The target is a YmaF family protein from Bacillota.

Target sequence: MDNPNQNLSNNAKQTHVHEIQGSVEIAEQNDPHSHRFATISGEAIPYGMDHYHEVSFKTDFFREHYHEFQGHTTTAIPIGNSHLHYLESVTTANAGHKHGFRFATLIDDPTSGQH

Starting nanobody (VHH), numbered sequentially along the chain: EVQLLESGGGEVQPGGSLRLSCAASGFTAITLSMSWYRQAPGKQREWVSNILFDGIPEYAESVKGRFTISRDNAKNTLYLQMSSLRAEDTAVYYCATFVLYVSGGSVTPTDYWGQGTLVTVKP

Modelled complex:
């Protein structure tokens, strides 16, 4: 019998990560603009029989500023034989404003040469 | 196709309460989040609250402690319990859902919006 409940958070070895990319929502009525972000999640963090990932990013630099975010995703959302995660939140404030954002991660599908 | 129908808006005195409902119908593969937004006259639409795939609620700072979002998965209905209402809460409230739309082997995040329901808090 396989042990699907093995806890990987203690003395964790590499598990998996997800690629993350997106655009923040347009903000600033008098100067509408957006920013883009692209990053990699943290490793899987066990949560019961499920898991989630930490997220940290800085947006691109535009209009003399950028924004940051630190938080974590939802638990896994099954899709096909893999899964992805979701997050929606707001960035840190900078230049007097914040941006909302949301993304679904890419699936857990690292590139491989296998058949 | 997802369709959203809000209800529960109306007039209320300051300090009063209202419960908004948003019935979702149609089929999608996966609902990523369900949200409430509001738009007061002459202002931009603003986010009020959401509840994510795993049921975790979030709130705008201006409504924390006064509004409670919840979801009844069996009825596919989103609720917003509003308490301690103030004049600045007067707005049209919109339900929105953000879903993974599956078509032709592709998975695309897609928004659906309701028509809105008016909440008026008397001065």
């Amino acid at each position: 019998m396989d042990n699907p409940n093995q806890n990987l958070s203690n003395n964790a070895k590499q598990t998996h990560v997800h690629e993350i990319q997106g655009s923040v929502e347009i903000a600033e009525q008098n100067d509408p603009h957006s920013h883009r972000f692209a990053t990699i999640s943290g490793e899987a963090i066990p949560y019961g029989m499920d898991h989630y990932h930490e997220v940290s990013f800085k947006t691109d630099f535009f209009r003399e500023h950028y924004h940051e975010f630190q938080g974590h995703t939802t638990t896994a959302i099954p899709i096909g034989n893999s899964h992805l995660h979701y997050l929606e939140s707001v960035t840190t404030a900078n230049a007097g404003h914040k941006h909302g954002f949301r993304f679904a991660t890419l699936i857990d599908d690292p590139t491989s040469g296998q058949h | 196709e997802v369709q959203l129908l809000e209800s529960g808006g109306g007039e209320v005195q300051p300090g009063g309460s209202l419960r908004l409902s948003c019935a979702a119908s149609g089929f999608t593969a996966i609902t990523l989040s369900m949200s409430w937004y509001r738009q007061a006259p002459g202002k931009q639409r603003e986010w009020v609250s959401n509840i994510l795939f795993d049921g975790i609620p979030e709130y705008a700072e201006s409504v924390k402690g006064r509004f409670t979002i919840s979801r009844d998965n069996a009825k596919n209905t989103l609720y917003l319990q509003m308490s301690s209402l103030r004049a600045e809460d007067t707005a049209v409230y919109y339900c929105a859902t953000f879903v993974l739309y599956v078509s032709g082997g592709s998975v695309t995040p897609t928004d659906y919006w309701g028509q809105g329901t008016l909440v008026t808090v008397k001065p």

All structures and outcomes below reflect how a structure prediction model sees the interface, and none comes from an experiment.

The first trial makes the mutation S33N in the binder's CDR1, where the serine forms a hydrogen bond with target E88. The variant ranks far worse than the starting design, which remains the template, the best design so far and the one on which each new mutation is made. The variant cannot be placed on the target with confidence. Asparagine can also donate hydrogen bonds, but its larger amide may not fit where the small hydroxyl meets the carboxylate.

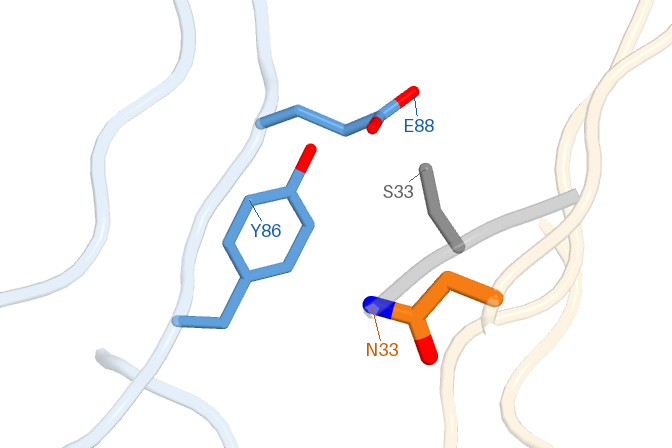
S33N laid onto the template's pose, with the old side chain in gray, the new one in orange and target Y86 and E88 in blue. In every panel, a dashed line is a polar contact in that particular model; a bond that most other predictions lack is treated as absent in the text.

Trial 2 introduces F98R in CDR3, replacing a ring that rests against target Y86 and R102. This design is predicted to bind far worse and is set aside. No reliable binding mode emerges. A likely reason is that arginine gives up the aromatic packing while bringing a positive charge close to the target's own arginine.

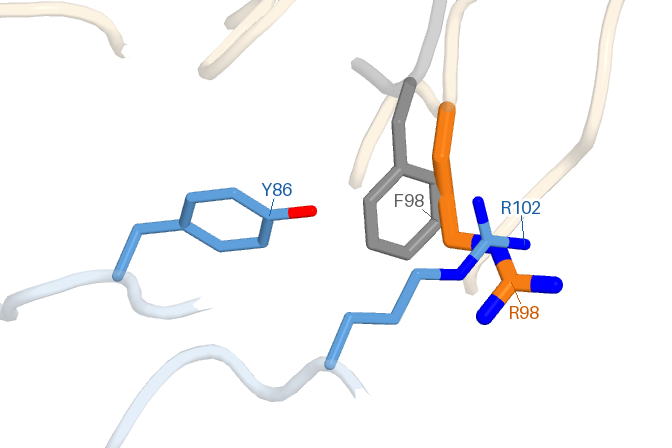
F98R superimposed on the template's pose, with target Y86 and R102.

In trial 3, L32W changes a CDR1 leucine that lies against target Y86. The variant scores far below the template. Its position on the target is uncertain, so no new contacts can be described. Tryptophan keeps the site hydrophobic, which suggests that the difficulty lies in the size or shape of the indole.

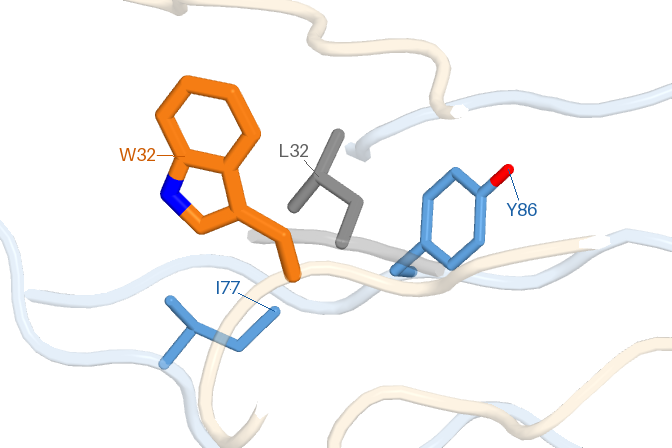
L32W laid onto the template's pose, near target I77 and Y86.

Trial 4 tests L52R in CDR2, where the leucine touches target T74, Y86 and E88. The result is expected to be a much weaker binder. Although arginine could in principle pair with E88, the prediction settles on no convincing complex. The site probably needs compact nonpolar packing, which a long, charged side chain supplies poorly.

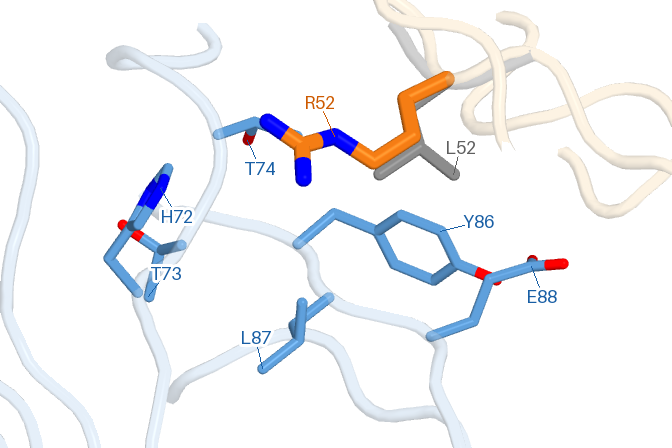
L52R overlaid on the template's pose, with target H72, T73, T74, Y86, L87 and E88.

Trial 5 returns to the binder's F98, the neighbor of target Y86 and R102, with F98I. It ranks far worse than the template. Again the binder has no dependable placement. Hydrophobic character alone appears insufficient here, perhaps because the shorter, branched isoleucine lacks the reach and flat face of the ring.

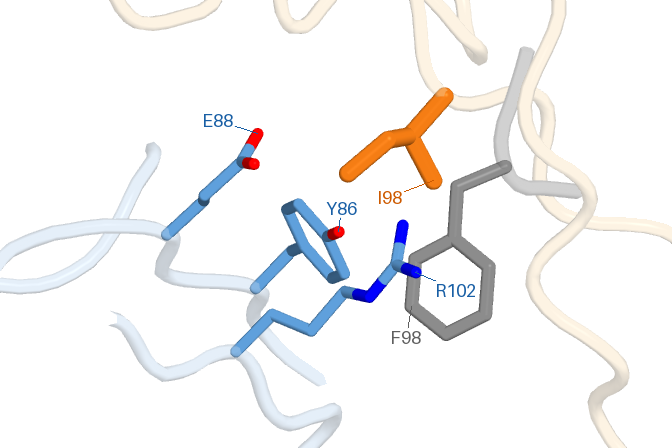
F98I with target Y86, E88 and R102.

The mutation in trial 6 is F53R, at a CDR2 residue in contact with target I77. Predicted binding is far worse, and the starting design stays as the template. The modelled complex is too uncertain to interpret in detail, but an isoleucine side chain offers nothing to compensate for burying a charge against it.

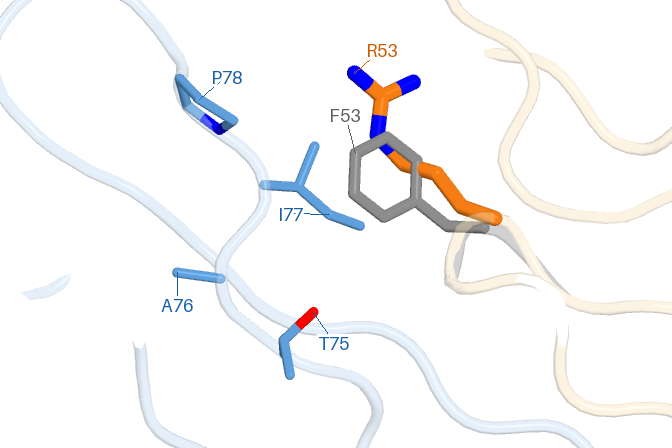
F53R laid onto the template's pose, beside target T75, A76, I77 and P78.

Trial 7 makes F53Y, adding a hydroxyl to the same ring that leans on target I77. This variant ranks better and becomes the template. The tyrosine retains the packing against I77. Its hydroxyl may suit a partly exposed position, but no new hydrogen bond appears, and the contacts do not themselves explain the gain.

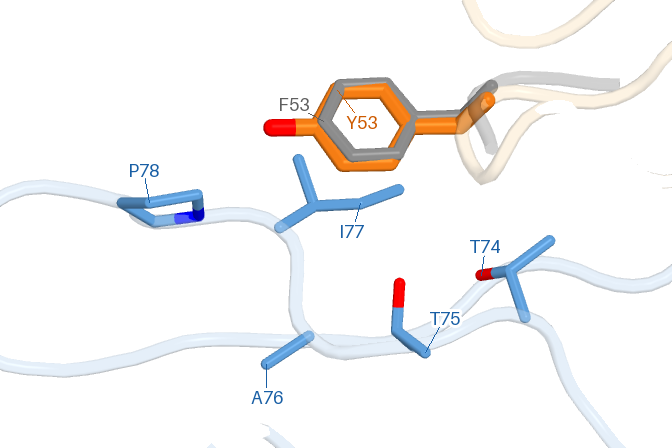
F53Y with target T74, T75, A76, I77 and P78.

In trial 8, P109F replaces a CDR3 proline that has no consistent contact with the target. The design is predicted to bind better, so the template now carries both F53Y and P109F. The new phenylalanine reaches target A104. It plausibly extends the hydrophobic interface, although removing a proline could also change how the loop sits.

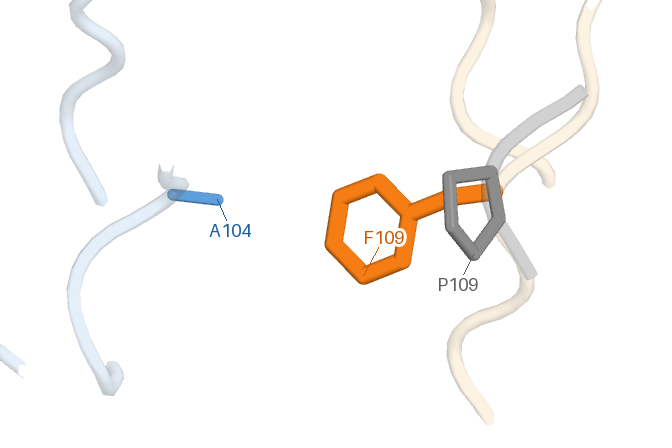
P109F with target A104.

Trial 9 applies F98N, exchanging the CDR3 ring beside target Y86 and R102 for a small amide. The variant scores below the template and is not kept. N98 forms a hydrogen bond with Y86, but the ring's packing is gone. Elsewhere, binder L52 loses contact with target Y86, and binder D54 loses the hydrogen bond it makes in the template to the backbone of target T75. The new polar contact seems to compensate only in part.

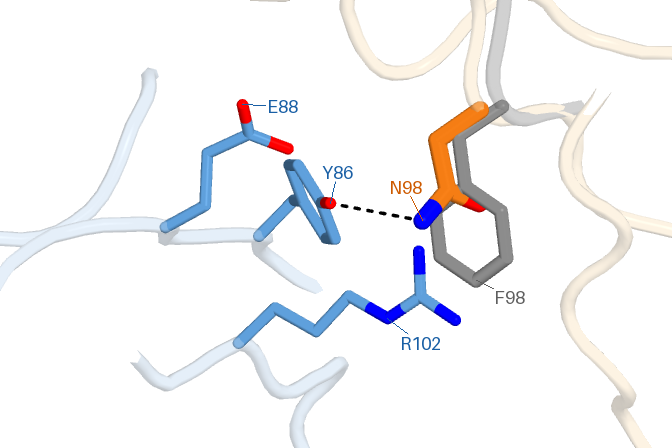
F98N beside target Y86, E88 and R102.

Trial 10 examines S33T, which adds a methyl group to the CDR1 serine bonded to target E88. It ranks far worse than the template. The threonine still forms that hydrogen bond, yet binder L52 no longer touches target Y86, and binder D54 no longer packs against target T75. The extra methyl may crowd a tight site and shift the neighboring CDR2, so keeping the hydrogen bond is not enough.

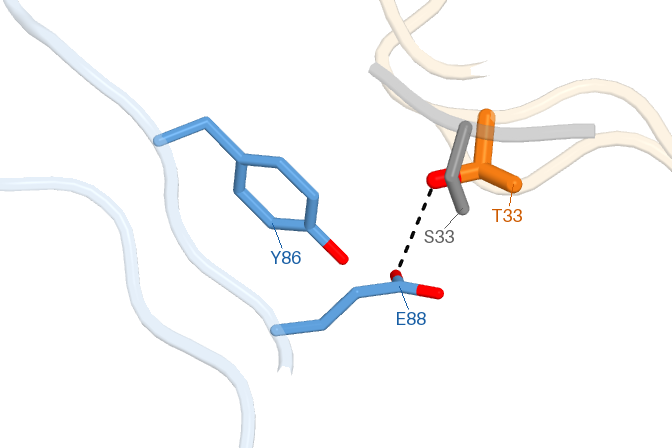
S33T with target Y86 and E88.

In trial 11, V102I enlarges a binder CDR3 valine that sits against target I79. The two designs rank about the same, and the template keeps its valine. Isoleucine makes the same contact with I79, suggesting that there is room for the added carbon but little for it to gain.

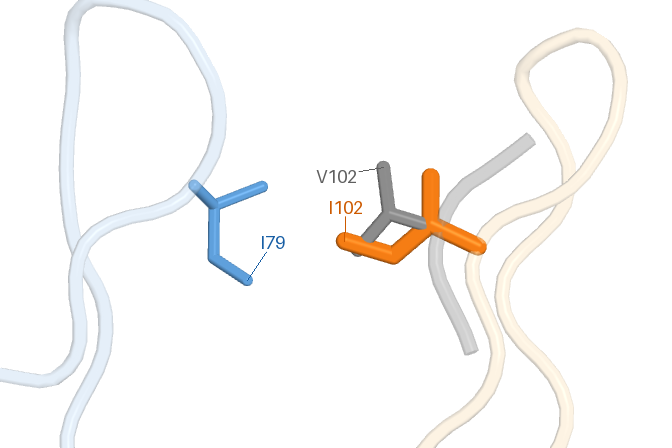
The binder's V102I with target I79.

Trial 12 makes Y53N, at the CDR2 tyrosine that covers target I77. The variant is expected to be a far weaker binder. Asparagine still touches I77, and it both packs against and hydrogen-bonds to target T74. Meanwhile, the adjacent binder D54 loses its packing and backbone hydrogen bond at target T75. Taken with F53R and F53Y, this suggests that an aromatic ring suits I77 and may help hold D54 in place.

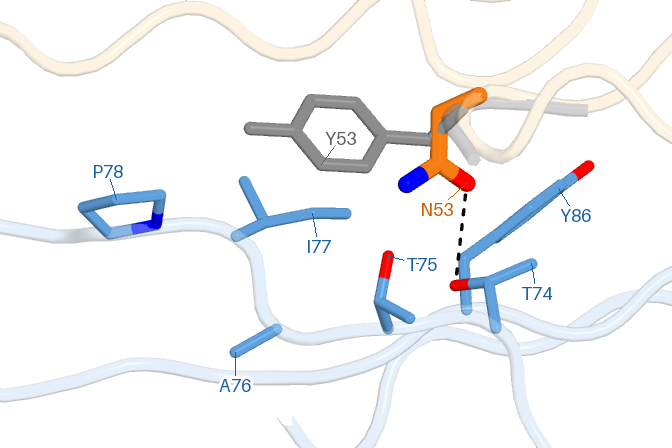
Y53N with target T74 through P78 and Y86.

Trial 13 shortens the CDR1 leucine next to target Y86 through L32V. This design ranks worse, leaving the template unchanged. Valine still reaches Y86, and contacts appear between binder S33 and target Y86 and between binder V107 and target L84. The contacts alone do not account for the decline, though the binder may be settling into a less favorable fit around the shorter side chain.

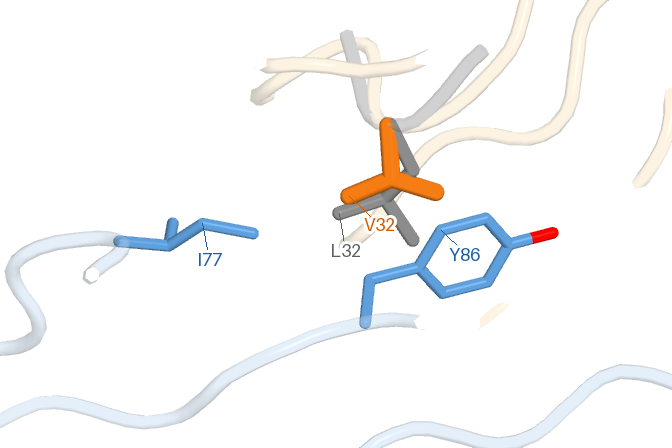
L32V with target I77 and Y86.

In trial 14, D54T alters the CDR2 aspartate that lies against target T74 and T75 and hydrogen-bonds to the T75 backbone. The variant scores far below the template. The prediction gives no trustworthy arrangement of the two chains. A branched, neutral threonine probably cannot reproduce the way the carboxylate meets the target backbone.

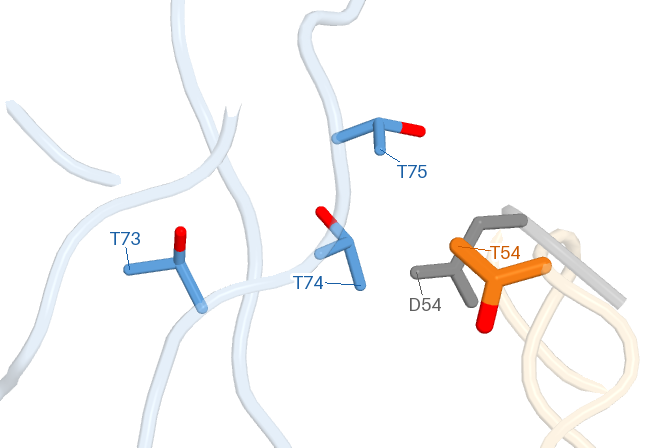
D54T with target T73, T74 and T75.

Trial 15 tries D54E, keeping the charge while lengthening the side chain that engages target T74 and T75. It is predicted to bind worse and is not carried forward. Glutamate forms a hydrogen bond with T75, but it lacks the aspartate's packing and comes close to the negatively charged D50 of the target. Repulsion may contribute to the loss, which is nevertheless smaller than with threonine.

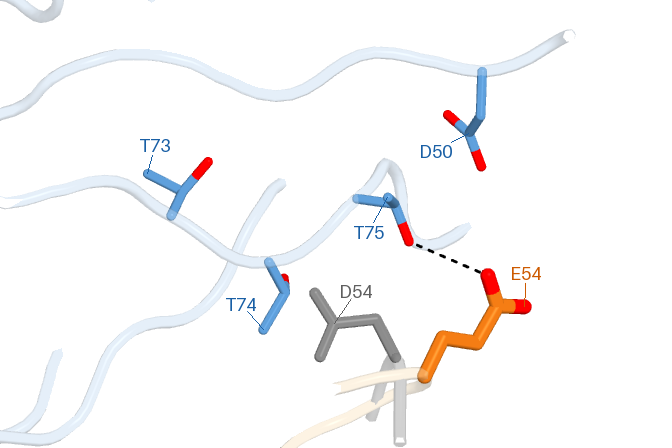
D54E with target D50, T73, T74 and T75.

Trial 16 introduces L32K at the CDR1 position that contacts target Y86. The design ranks far worse than the template. It has no well-defined placement on the target. Lysine's flexible chain is probably a poor substitute for the branched end of leucine, and its charge would be costly to bury.

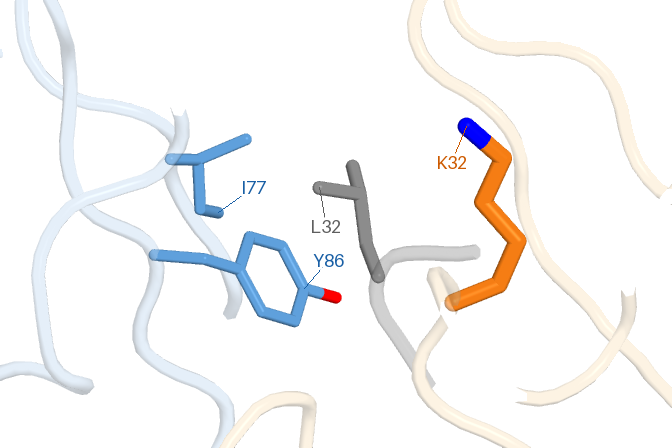
L32K superimposed on the template's pose, with target I77 and Y86.

In trial 17, V107L changes a CDR3 valine that makes no persistent contact with the target. The variant scores above the template and replaces it, adding V107L to F53Y and P109F. The leucine only grazes target I79 and L84, while binder L100 loses its contact with L84. The longer side chain may cover this hydrophobic patch more suitably, but such light contacts leave the reason uncertain.

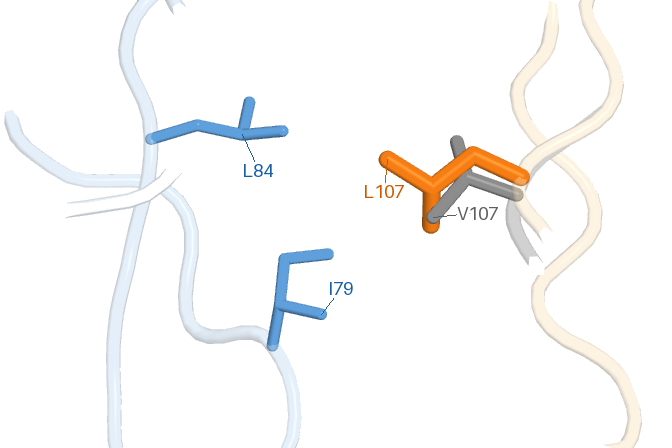
V107L with target I79 and L84.

Trial 18 repeats L32K on the updated template, again replacing the leucine that rests on target Y86. This variant too is predicted to bind far worse. As before, no credible complex results. The change in CDR3 does not appear to relieve the need for a nonpolar side chain at this CDR1 position.

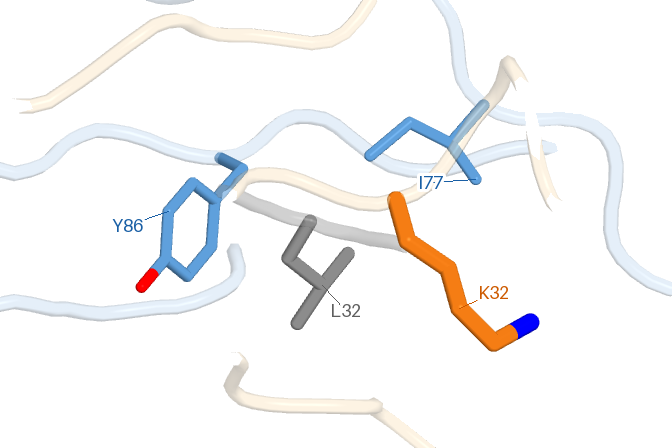
L32K beside target I77 and Y86.

Trial 19 makes F98G, removing the CDR3 side chain that meets target Y86 and R102. It scores far below the template and is discarded. Glycine has no lasting contact with the target. Binder L100 regains its contact with target L84, but binder D54 loses its hydrogen bond to the target T75 backbone. The missing ring probably leaves a gap, and glycine's flexibility may also loosen the loop.

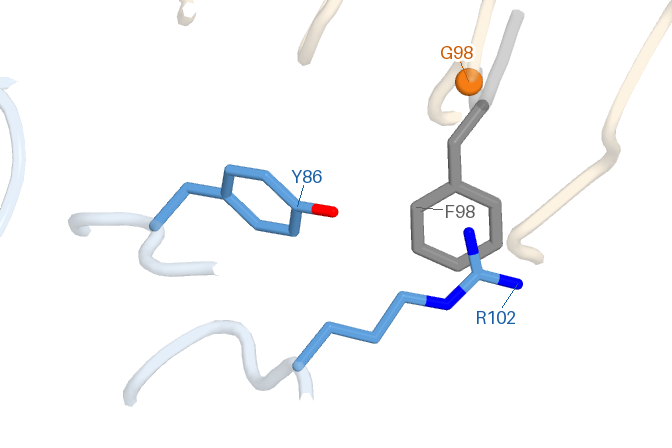
F98G with target Y86 and R102.

The best design overall is the one from trial 17, which carries F53Y, V107L and P109F. It ranks far better than the starting design, and its interface is predicted with confidence.

Final sequence: EVQLLESGGGEVQPGGSLRLSCAASGFTAITLSMSWYRQAPGKQREWVSNILYDGIPEYAESVKGRFTISRDNAKNTLYLQMSSLRAEDTAVYYCATFVLYVSGGSLTFTDYWGQGTLVTVKP

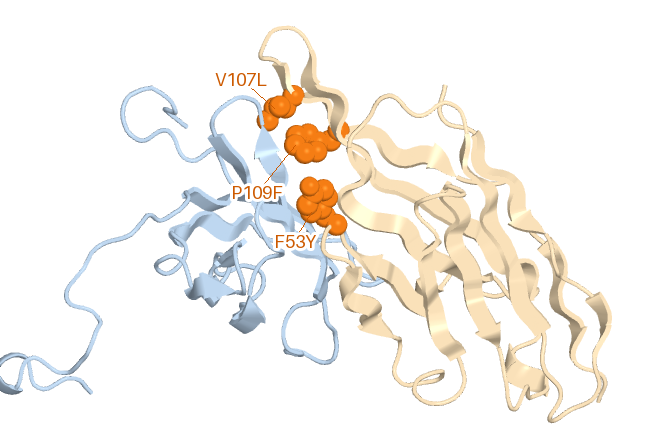
The whole final complex, with the target in pale blue, the binder in pale orange and the side chains that differ from the start as orange spheres.

For this target, the predictions favor closely fitted nonpolar side chains around the strand residue Y86, supplied by binder L32, L52 and F98. Position 32 prefers leucine to the smaller valine, and strongly prefers it to tryptophan or lysine. Position 52 prefers leucine to arginine, the only alternative tried. Position 98 favors the phenylalanine ring, which also meets target R102 and is not matched by aliphatic, polar or charged replacements, or by glycine. Against target I77, binder position 53 favors an aromatic ring, with tyrosine ahead of phenylalanine.

The favored polar contacts come from short side chains: serine at binder position 33 for target E88, and aspartate at position 54 for the target T75 backbone. Even close chemical relatives rank worse at these sites, including ones that keep a hydrogen bond. The final model also has binder N50 hydrogen-bonded to target E88, binder D111 in a salt bridge with target R102, and binder I30 and framework Q44 against target I77 and Q29, respectively, although no trial tests their importance.

In CDR3, the predictions favor phenylalanine at 109 against target A104 and leucine at 107 near target I79 and L84, while binder position 102 accepts valine or isoleucine about equally. They disfavor positive charge at binder positions 32, 52, 53 and 98, loss of the rings at 53 and 98, added bulk at 33, and either threonine or a longer acid at 54.